A nanobody against replication protein RepA

The nanobody covered a face of RepA, from a Candidatus Lokiarchaeota archaeon, made mostly of β-strands and the loops beside them. This surface offered an exposed strand edge near the N-terminus, a patch of phenylalanines and a scattering of charged side chains. The binder's CDR3 ran along the strand edge, while CDR1 and CDR2 lay over neighboring parts of the face.

RepA sequence: MEENRDNQKISAKRVMIKDLKKMEIGSQVQITGFVKGNIEEEKILLDDRTGEITIDIKKLKFPFKTDDLINVFAKVKPTMEGEKKLEAIFFQDMSNLNFDHFQKLYDVKKELTK

Starting nanobody: QVQLQESGGGLVQAGGSLRLSCAASGRTSNLYRMGWFRQAPGKEREFVATIILRSGRTYYTDSVKGRFTISRDNAKNTVYLQMNSLKPDDTAVYYCAAVEVAPEDEEYLSITYYWGQGTQVTVSS

Co-folded model of the target and the binder:
Amino acid sequence: MEENRDNQKISAKRVMIKDLKKMEIGSQVQITGFVKGNIEEEKILLDDRTGEITIDIKKLKFPFKTDDLINVFAKVKPTMEGEKKLEAIFFQDMSNLNFDHFQKLYDVKKELTK
Amino acid sequence: QVQLQESGGGLVQAGGSLRLSCAASGRTSNLYRMGWFRQAPGKEREFVATIILRSGRTYYTDSVKGRFTISRDNAKNTVYLQMNSLKPDDTAVYYCAAVEVAPEDEEYLSITYYWGQGTQVTVSS
Repeated sequence: MEENRDNQKISAKRVMIKDLKKMEIGSQVQITGFVKGNIEEEKILLDDRTGEITIDIKKLKFPFKTDDLINVFAKVKPTMEGEKKLEAIFFQDMSNLNFDHFQKLYDVKKELTK
Repeated sequence: QVQLQESGGGLVQAGGSLRLSCAASGRTSNLYRMGWFRQAPGKEREFVATIILRSGRTYYTDSVKGRFTISRDNAKNTVYLQMNSLKPDDTAVYYCAAVEVAPEDEEYLSITYYWGQGTQVTVSS
């Protein structure tokens, strides 16, 4: 039995795609956005209104559809081309979230914590 | 912490039914999702069914669709797995699992998995 059964807690920083380039390889992030597609059941495309990003979902079950609002917990990993990619850990349904309010709060909090 | 207590396992003939229950206790206010996994001898633990506690949205592995139904009673912090048309291949230890999503601070959320001790389901031919 392996699958991180000894790693039962995952902590992830809230980030919008526009700020993702500031995150170090190996860090864990949470990105809230709208599902824009599923690529060969390996990857999804997520749009948080500050950008779009492809997220590797590997073997995770993905029960969401295009335009669903979700929060994705992911690990930041390197690509061979020197870019950053996201590997999903967990998905949270955010259908009851007011996204415009969430985005405004995010921007205000970033200003206050500089 | 959250404690999970399964019940309802047992021995049943093929074609029969069982209903599993999983009661969550402790600090349950941030539980997001509960569900069931199973593990047959010599095999890896496999996903069976899950329910998002707030919305009631469900998801099932293909081999149990149409035969198993997951449901919830949020007032009792309990989920159920109704298992109908049982087959010998359903024989396994069934584990309840819960996922907590809780704030750590203004920028961080944490995910914590909790597991029950398991309950044996044996389906005889």

The structures here were modelled rather than measured, so every effect on binding is a prediction. Numbering is sequential along each chain and follows no antibody scheme. All mutations were in the binder, and each variant was made from and compared with the template, the best design up to that point.

E106D+E107D shortened adjacent glutamates in CDR3. E106 had grazed target R14 and K109, while E107 had packed on target K13 and formed a backbone hydrogen bond with R14. Predicted affinity was essentially unchanged, and the starting design remained the template. D107 lost the packing but kept the backbone bond, which does not depend on side-chain length.

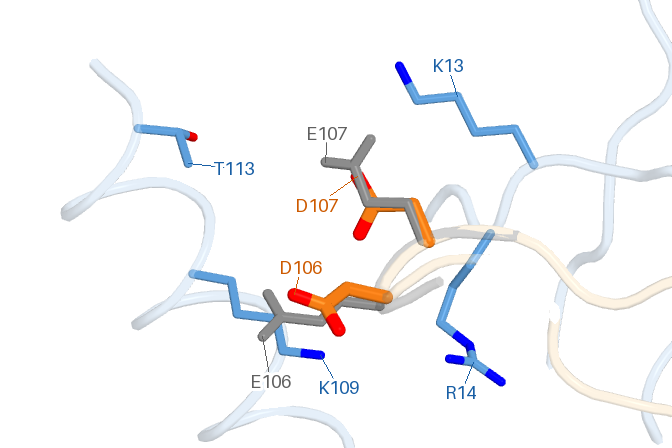
E106D+E107D near target K13, R14 and K109, with old side chains gray, new ones orange and target residues blue. Throughout, dashed lines are the polar contacts of just the one model drawn; some don't hold up in repeat predictions, and the text doesn't count them.

V101I+E106D paired the same shortening at 106 with a larger side chain at 101, where valine had packed on target F90. The modelled interface improved, and this became the template. I101 reached target Q92 as well as F90, while D106 stayed peripheral. Binder E107 gained a salt bridge with target K13, and binder R57 lost a hydrogen bond to the backbone of target P63. Fuller packing at 101 was a plausible cause, though neither mutation was tested alone.

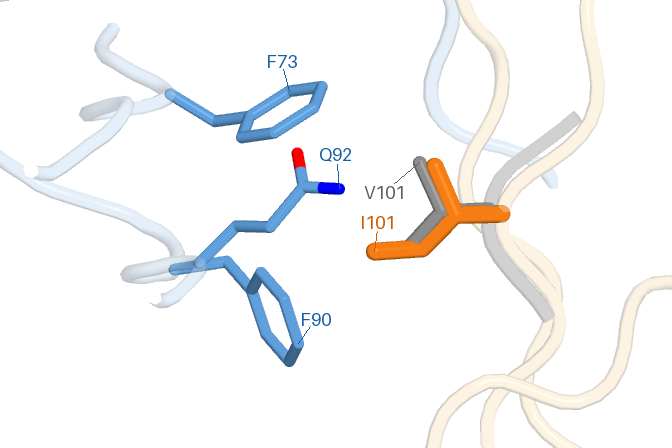
V101I beside target F73, F90 and Q92.

R57I replaced a CDR2 arginine that formed a salt bridge with target D93. The variant was expected to bind about as well as the template and was not kept. I57 only brushed D93, suggesting that the ion pair had contributed little.

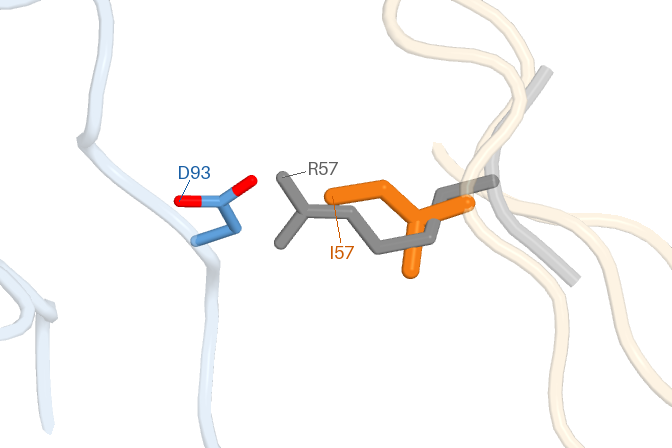
R57I beside target D93.

Y32F+L109I altered CDR1 and CDR3. Y32 had packed on target F90 and Q92 and hydrogen-bonded to the D93 backbone; L109 had paired with the backbone of target A12 and packed on Q30 and F73. Predicted affinity decreased sharply. No reliable binding pose emerged, so the cost could not be assigned to either the missing hydroxyl at 32 or the β-branching at 109.

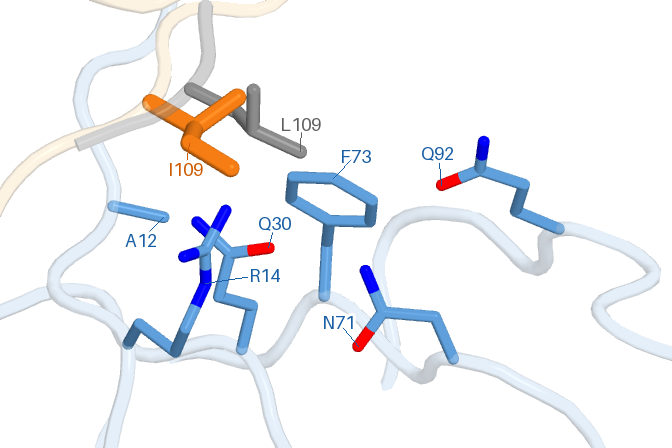
L109I among target A12, Q30 and F73.

E104W+I111V changed two CDR3 residues. E104 had formed a salt bridge with target K9 and a hydrogen bond with S11, while I111 had paired with the backbone of target I10 and packed on F73 and F90. This was expected to be a much weaker binder, and it could not be placed on RepA with confidence. Losing the charge, shrinking the hydrophobic side chain, or both may have been responsible.

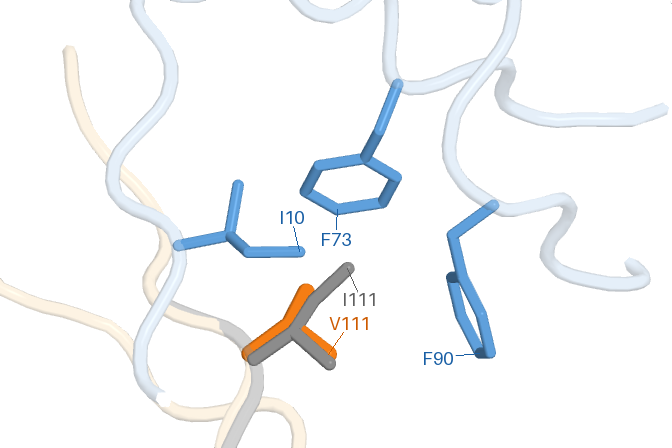
I111V beside target I10, F73 and F90.

E104Y changed only the glutamate that engaged target K9 and S11. The modelled interface deteriorated. Y104 made just a glancing contact with K9, and a new hydrogen bond from binder S110 to target S11 did not compensate. The site appeared to prefer a carboxylate to an aromatic ring, consistent with the tryptophan variant.

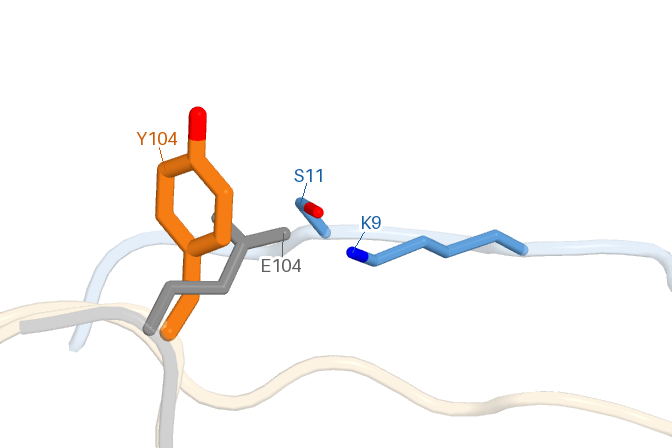
E104Y beside target K9 and S11.

In Y59I+D106Y, the outgoing CDR2 tyrosine had packed on target P63, and the aspartate had skimmed target R14 and K109. Predicted affinity held steady, as did the template. I59 packed on target K61 and P63, Y106 on target K109, and binder R57 on target F64. Binder E107 lost its salt bridge with K13, so gains and losses may have cancelled.

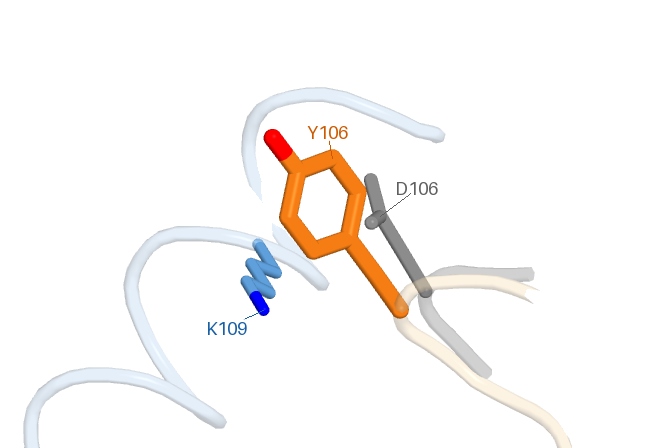
D106Y beside target K109.

Y32L+Y59L replaced both the tyrosine against target F90, Q92 and D93 and the one on target P63. The modelled interface deteriorated severely, leaving no trustworthy pose. Since position 59 had accepted isoleucine in another pairing, the loss of Y32 was the likelier cause, although it was not isolated.

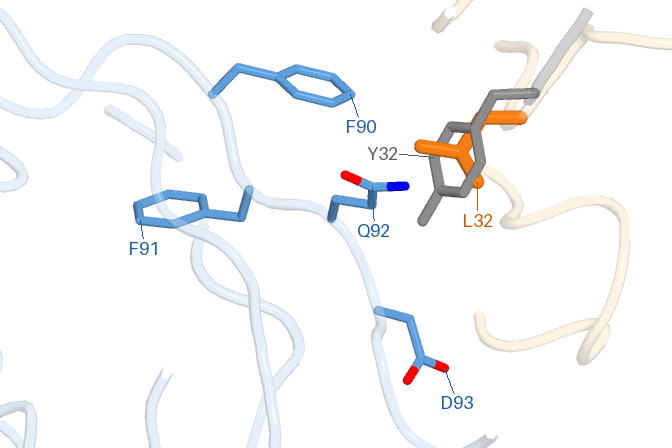
Y32L beside target F90, Q92 and D93.

L109N put an amide where leucine had packed on target Q30 and F73 and paired with the A12 backbone. Predicted affinity increased, and the variant became the template. N109 kept those contacts and added a hydrogen bond to Q30, although the salt bridge between binder E107 and target K13 was lost. Asparagine branches at the same carbon as leucine, so it probably filled similar space while better matching the polar Q30.

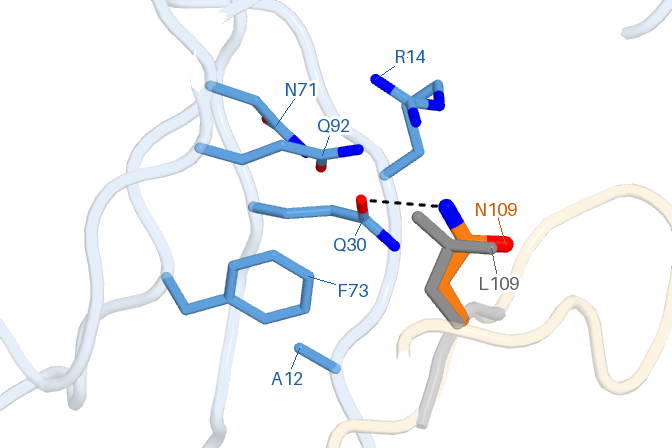
L109N among target A12, R14, Q30 and F73.

R33N+Y59W replaced a CDR1 arginine that packed on target F90 and the tyrosine on target P63. The result was expected to be a stronger binder, and both mutations were carried forward. N33 scarcely reached F90, but W59 packed on target P63 and F64 and hydrogen-bonded to the P63 backbone. The broader indole ring may have suited this loop, though removing the arginine could also have helped.

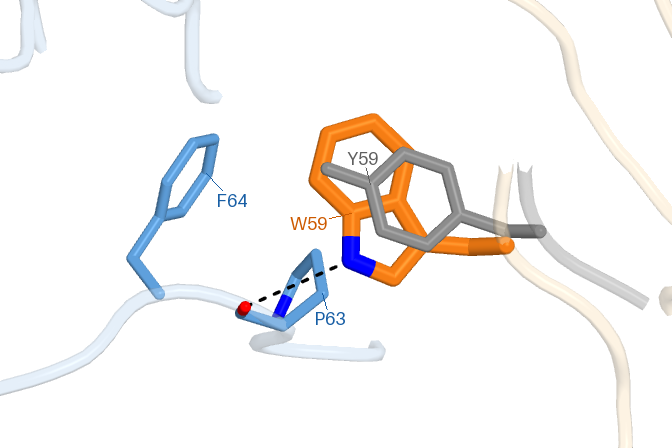
Y59W beside target P63 and F64.

R57Q removed the charge from an arginine that now formed salt bridges with target D68 and D93. Predicted affinity stayed about level, and the template kept R57. Q57 made only light contact with D93, and binder I52 stopped packing on that residue. Again the salt bridges seemed dispensable, perhaps because water competed for them.

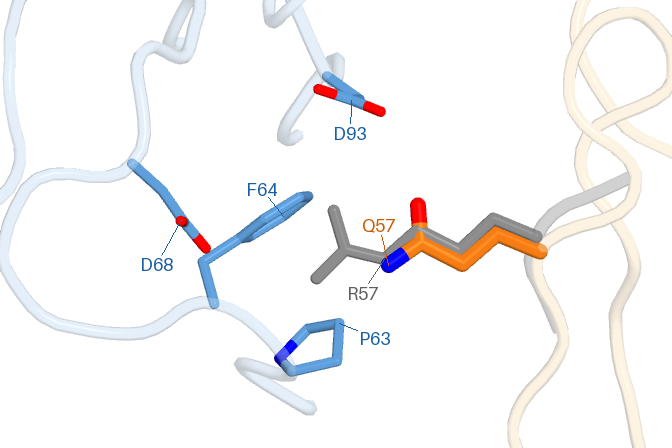
R57Q near target P63, D68 and D93.

I111K+T112H replaced the isoleucine against target I10, F73 and F90 and a threonine that grazed target Q8 and K9. A large decrease in predicted affinity followed, with no dependable pose. Placing a charge against the phenylalanines was probably costly, but the histidine's share was unknown.

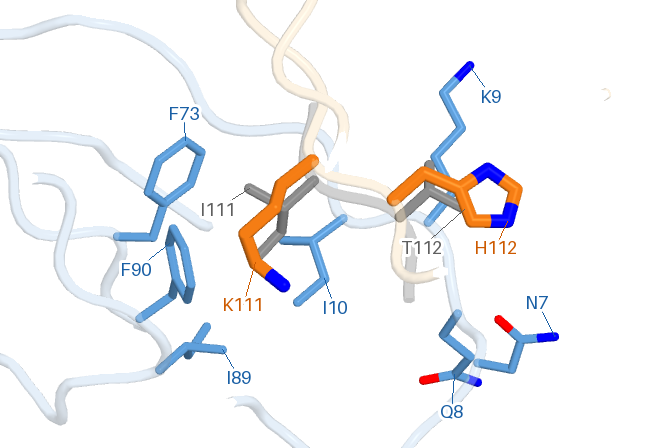
I111K+T112H near target Q8, K9, I10, F73 and F90.

Y108F removed the hydroxyl from a CDR3 ring that packed on target A12 and K13. The modelled interface was comparable to the template's, and the mutation was not adopted. F108 packed on the same residues, and binder N109 gained a hydrogen bond to target R14. The ring appeared sufficient for this contact.

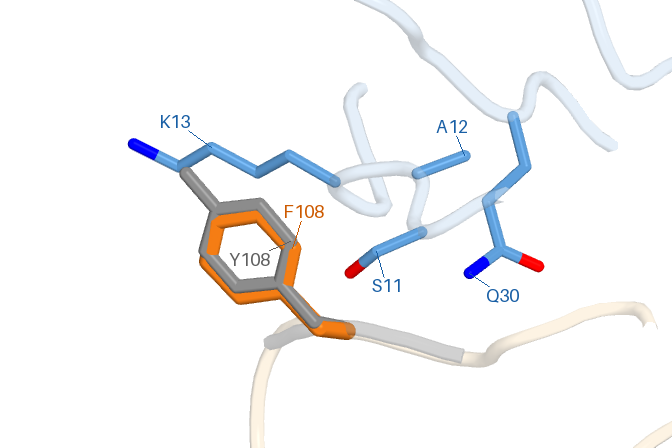
Y108F beside target A12 and K13.

R57S+E107D shortened the arginine paired with target D68 and D93 and the glutamate lying along target K13 and R14. No real change in binding was predicted, so the template stood. S57 had no steady target contact, and binder W59 lost its P63 hydrogen bond and F64 packing. D107 retained both the K13 packing and the R14 backbone bond, which may explain why that position tolerated the change.

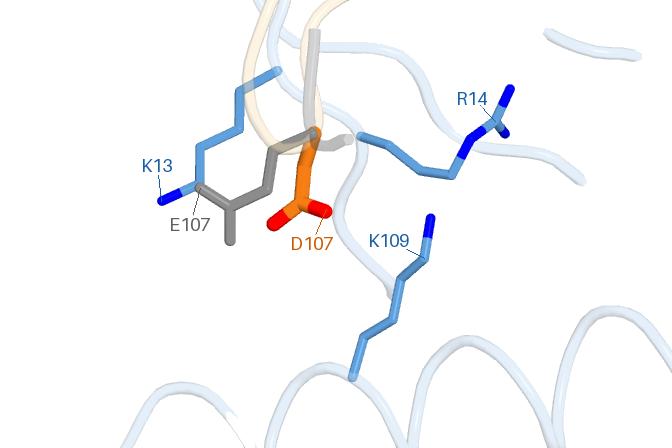
E107D beside target K13 and R14.

S110P+Y113K changed a serine that packed on target K9 and a tyrosine that paired with the backbone of target Q8. The variant was expected to be a far weaker binder. Both new residues kept those contacts, and binder F47 and N109 gained contacts with target K61 and R14, respectively. However, N109 lost its A12 backbone bond and Q30 packing, and binder E104 lost its bond to target S11. Proline may have distorted the paired strand, though the lysine could also have contributed.

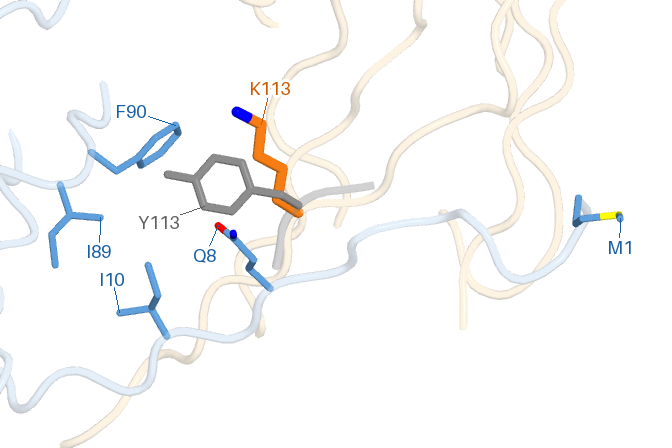
Y113K near target Q8, I10 and F90.

R57P+I101G replaced the arginine at target D68 and D93 and the isoleucine then packing on target F73, F90 and Q92. Predicted affinity decreased steeply, and no convincing pose was found. Position 57 had tolerated other substitutions, which pointed toward the lost packing at 101, but proline could also have strained CDR2.

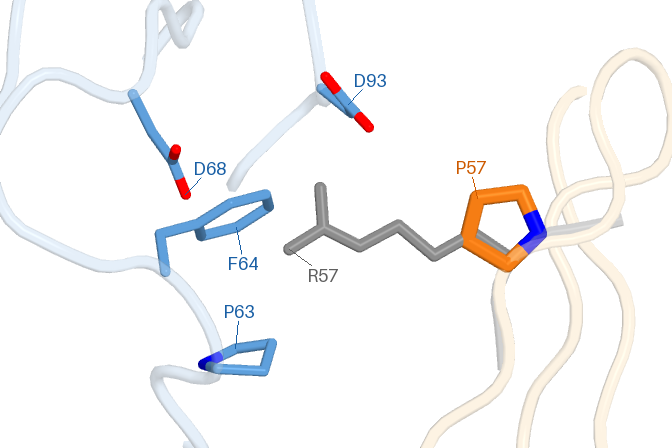
R57P near target P63, D68 and D93, with the variant laid onto the earlier design's pose.

T58A+D105G trimmed a CDR2 residue and a CDR3 residue, neither in steady contact with RepA. The modelled interface improved, making this the template. A58 and G105 had no steady contacts either. Binder D62, in the framework, gained a salt bridge with target K61, E107 regained its bridge with target K13, and R57 replaced W59 in bonding to the target P63 backbone. Any effect was presumably indirect, perhaps through loop conformation.

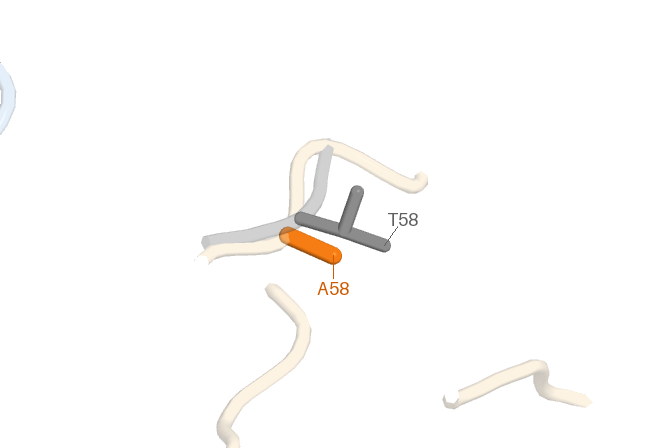
T58A, with no target residue close enough to be drawn.

Y32K+T112Q replaced the tyrosine against target F90, Q92 and D93 and the threonine skimming target Q8 and K9. The modelled interface deteriorated. K32 made no steady contact, while Q112 hydrogen-bonded to the target N7 backbone and packed on N7 and K9. Binder Y113 traded its Q8 backbone bond for packing on target M1 and N4, and binder R57 lost its bridge to D93. The new N-terminal contacts apparently did not offset these losses.

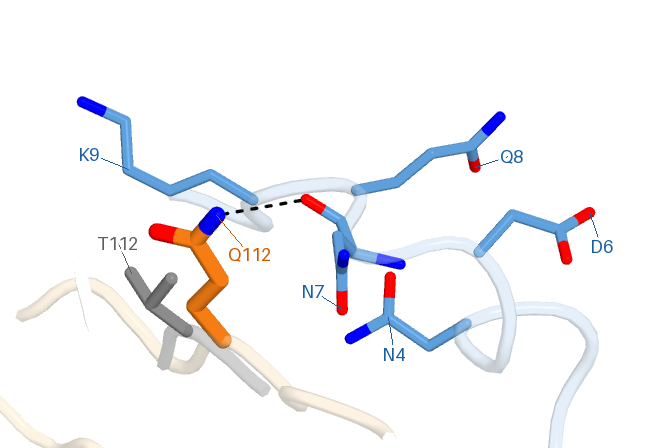
T112Q near target N7, Q8 and K9.

The best design overall carried R33N+T58A+Y59W+V101I+D105G+E106D+L109N. It was expected to be a much stronger binder than the starting nanobody, and its interface was modelled with confidence.

Final nanobody: QVQLQESGGGLVQAGGSLRLSCAASGRTSNLYNMGWFRQAPGKEREFVATIILRSGRAWYTDSVKGRFTISRDNAKNTVYLQMNSLKPDDTAVYYCAAVEIAPEGDEYNSITYYWGQGTQVTVSS

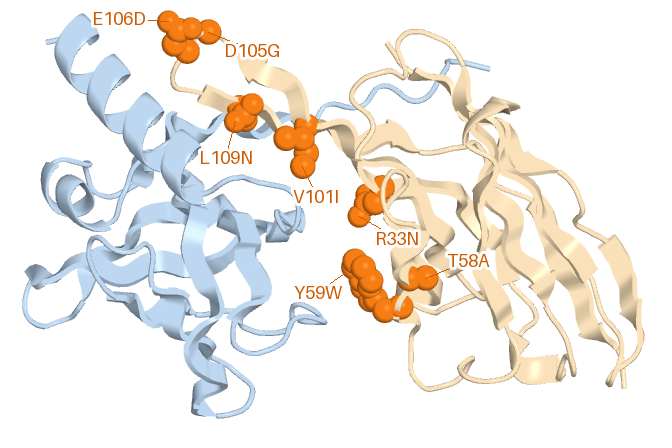
The whole final complex, with the target pale blue, the binder pale orange and side chains that differ from the start as orange spheres.

The predictions favored a CDR3 whose backbone paired with RepA, through binder positions 107, 109, 111 and 113 against target R14, A12, I10 and Q8. They also favored hydrophobic cover of the target's F73 and F90 patch by binder Y32, V99, I101 and I111. The clearest single-residue preferences were glutamate at binder 104, facing target K9 and S11, and asparagine at binder 109, facing target Q30. Tryptophan at binder 59 appeared to suit the target P63 loop, while binder positions 57, 106 and 107 accepted some variation, and either tyrosine or phenylalanine served at 108.

The predictions argued against aromatic residues at binder 104. With the caveat that these mutations came in pairs, they also disfavored replacing Y32, shrinking I101 or I111, putting a charge at 111, and introducing proline into the paired CDR3 strand.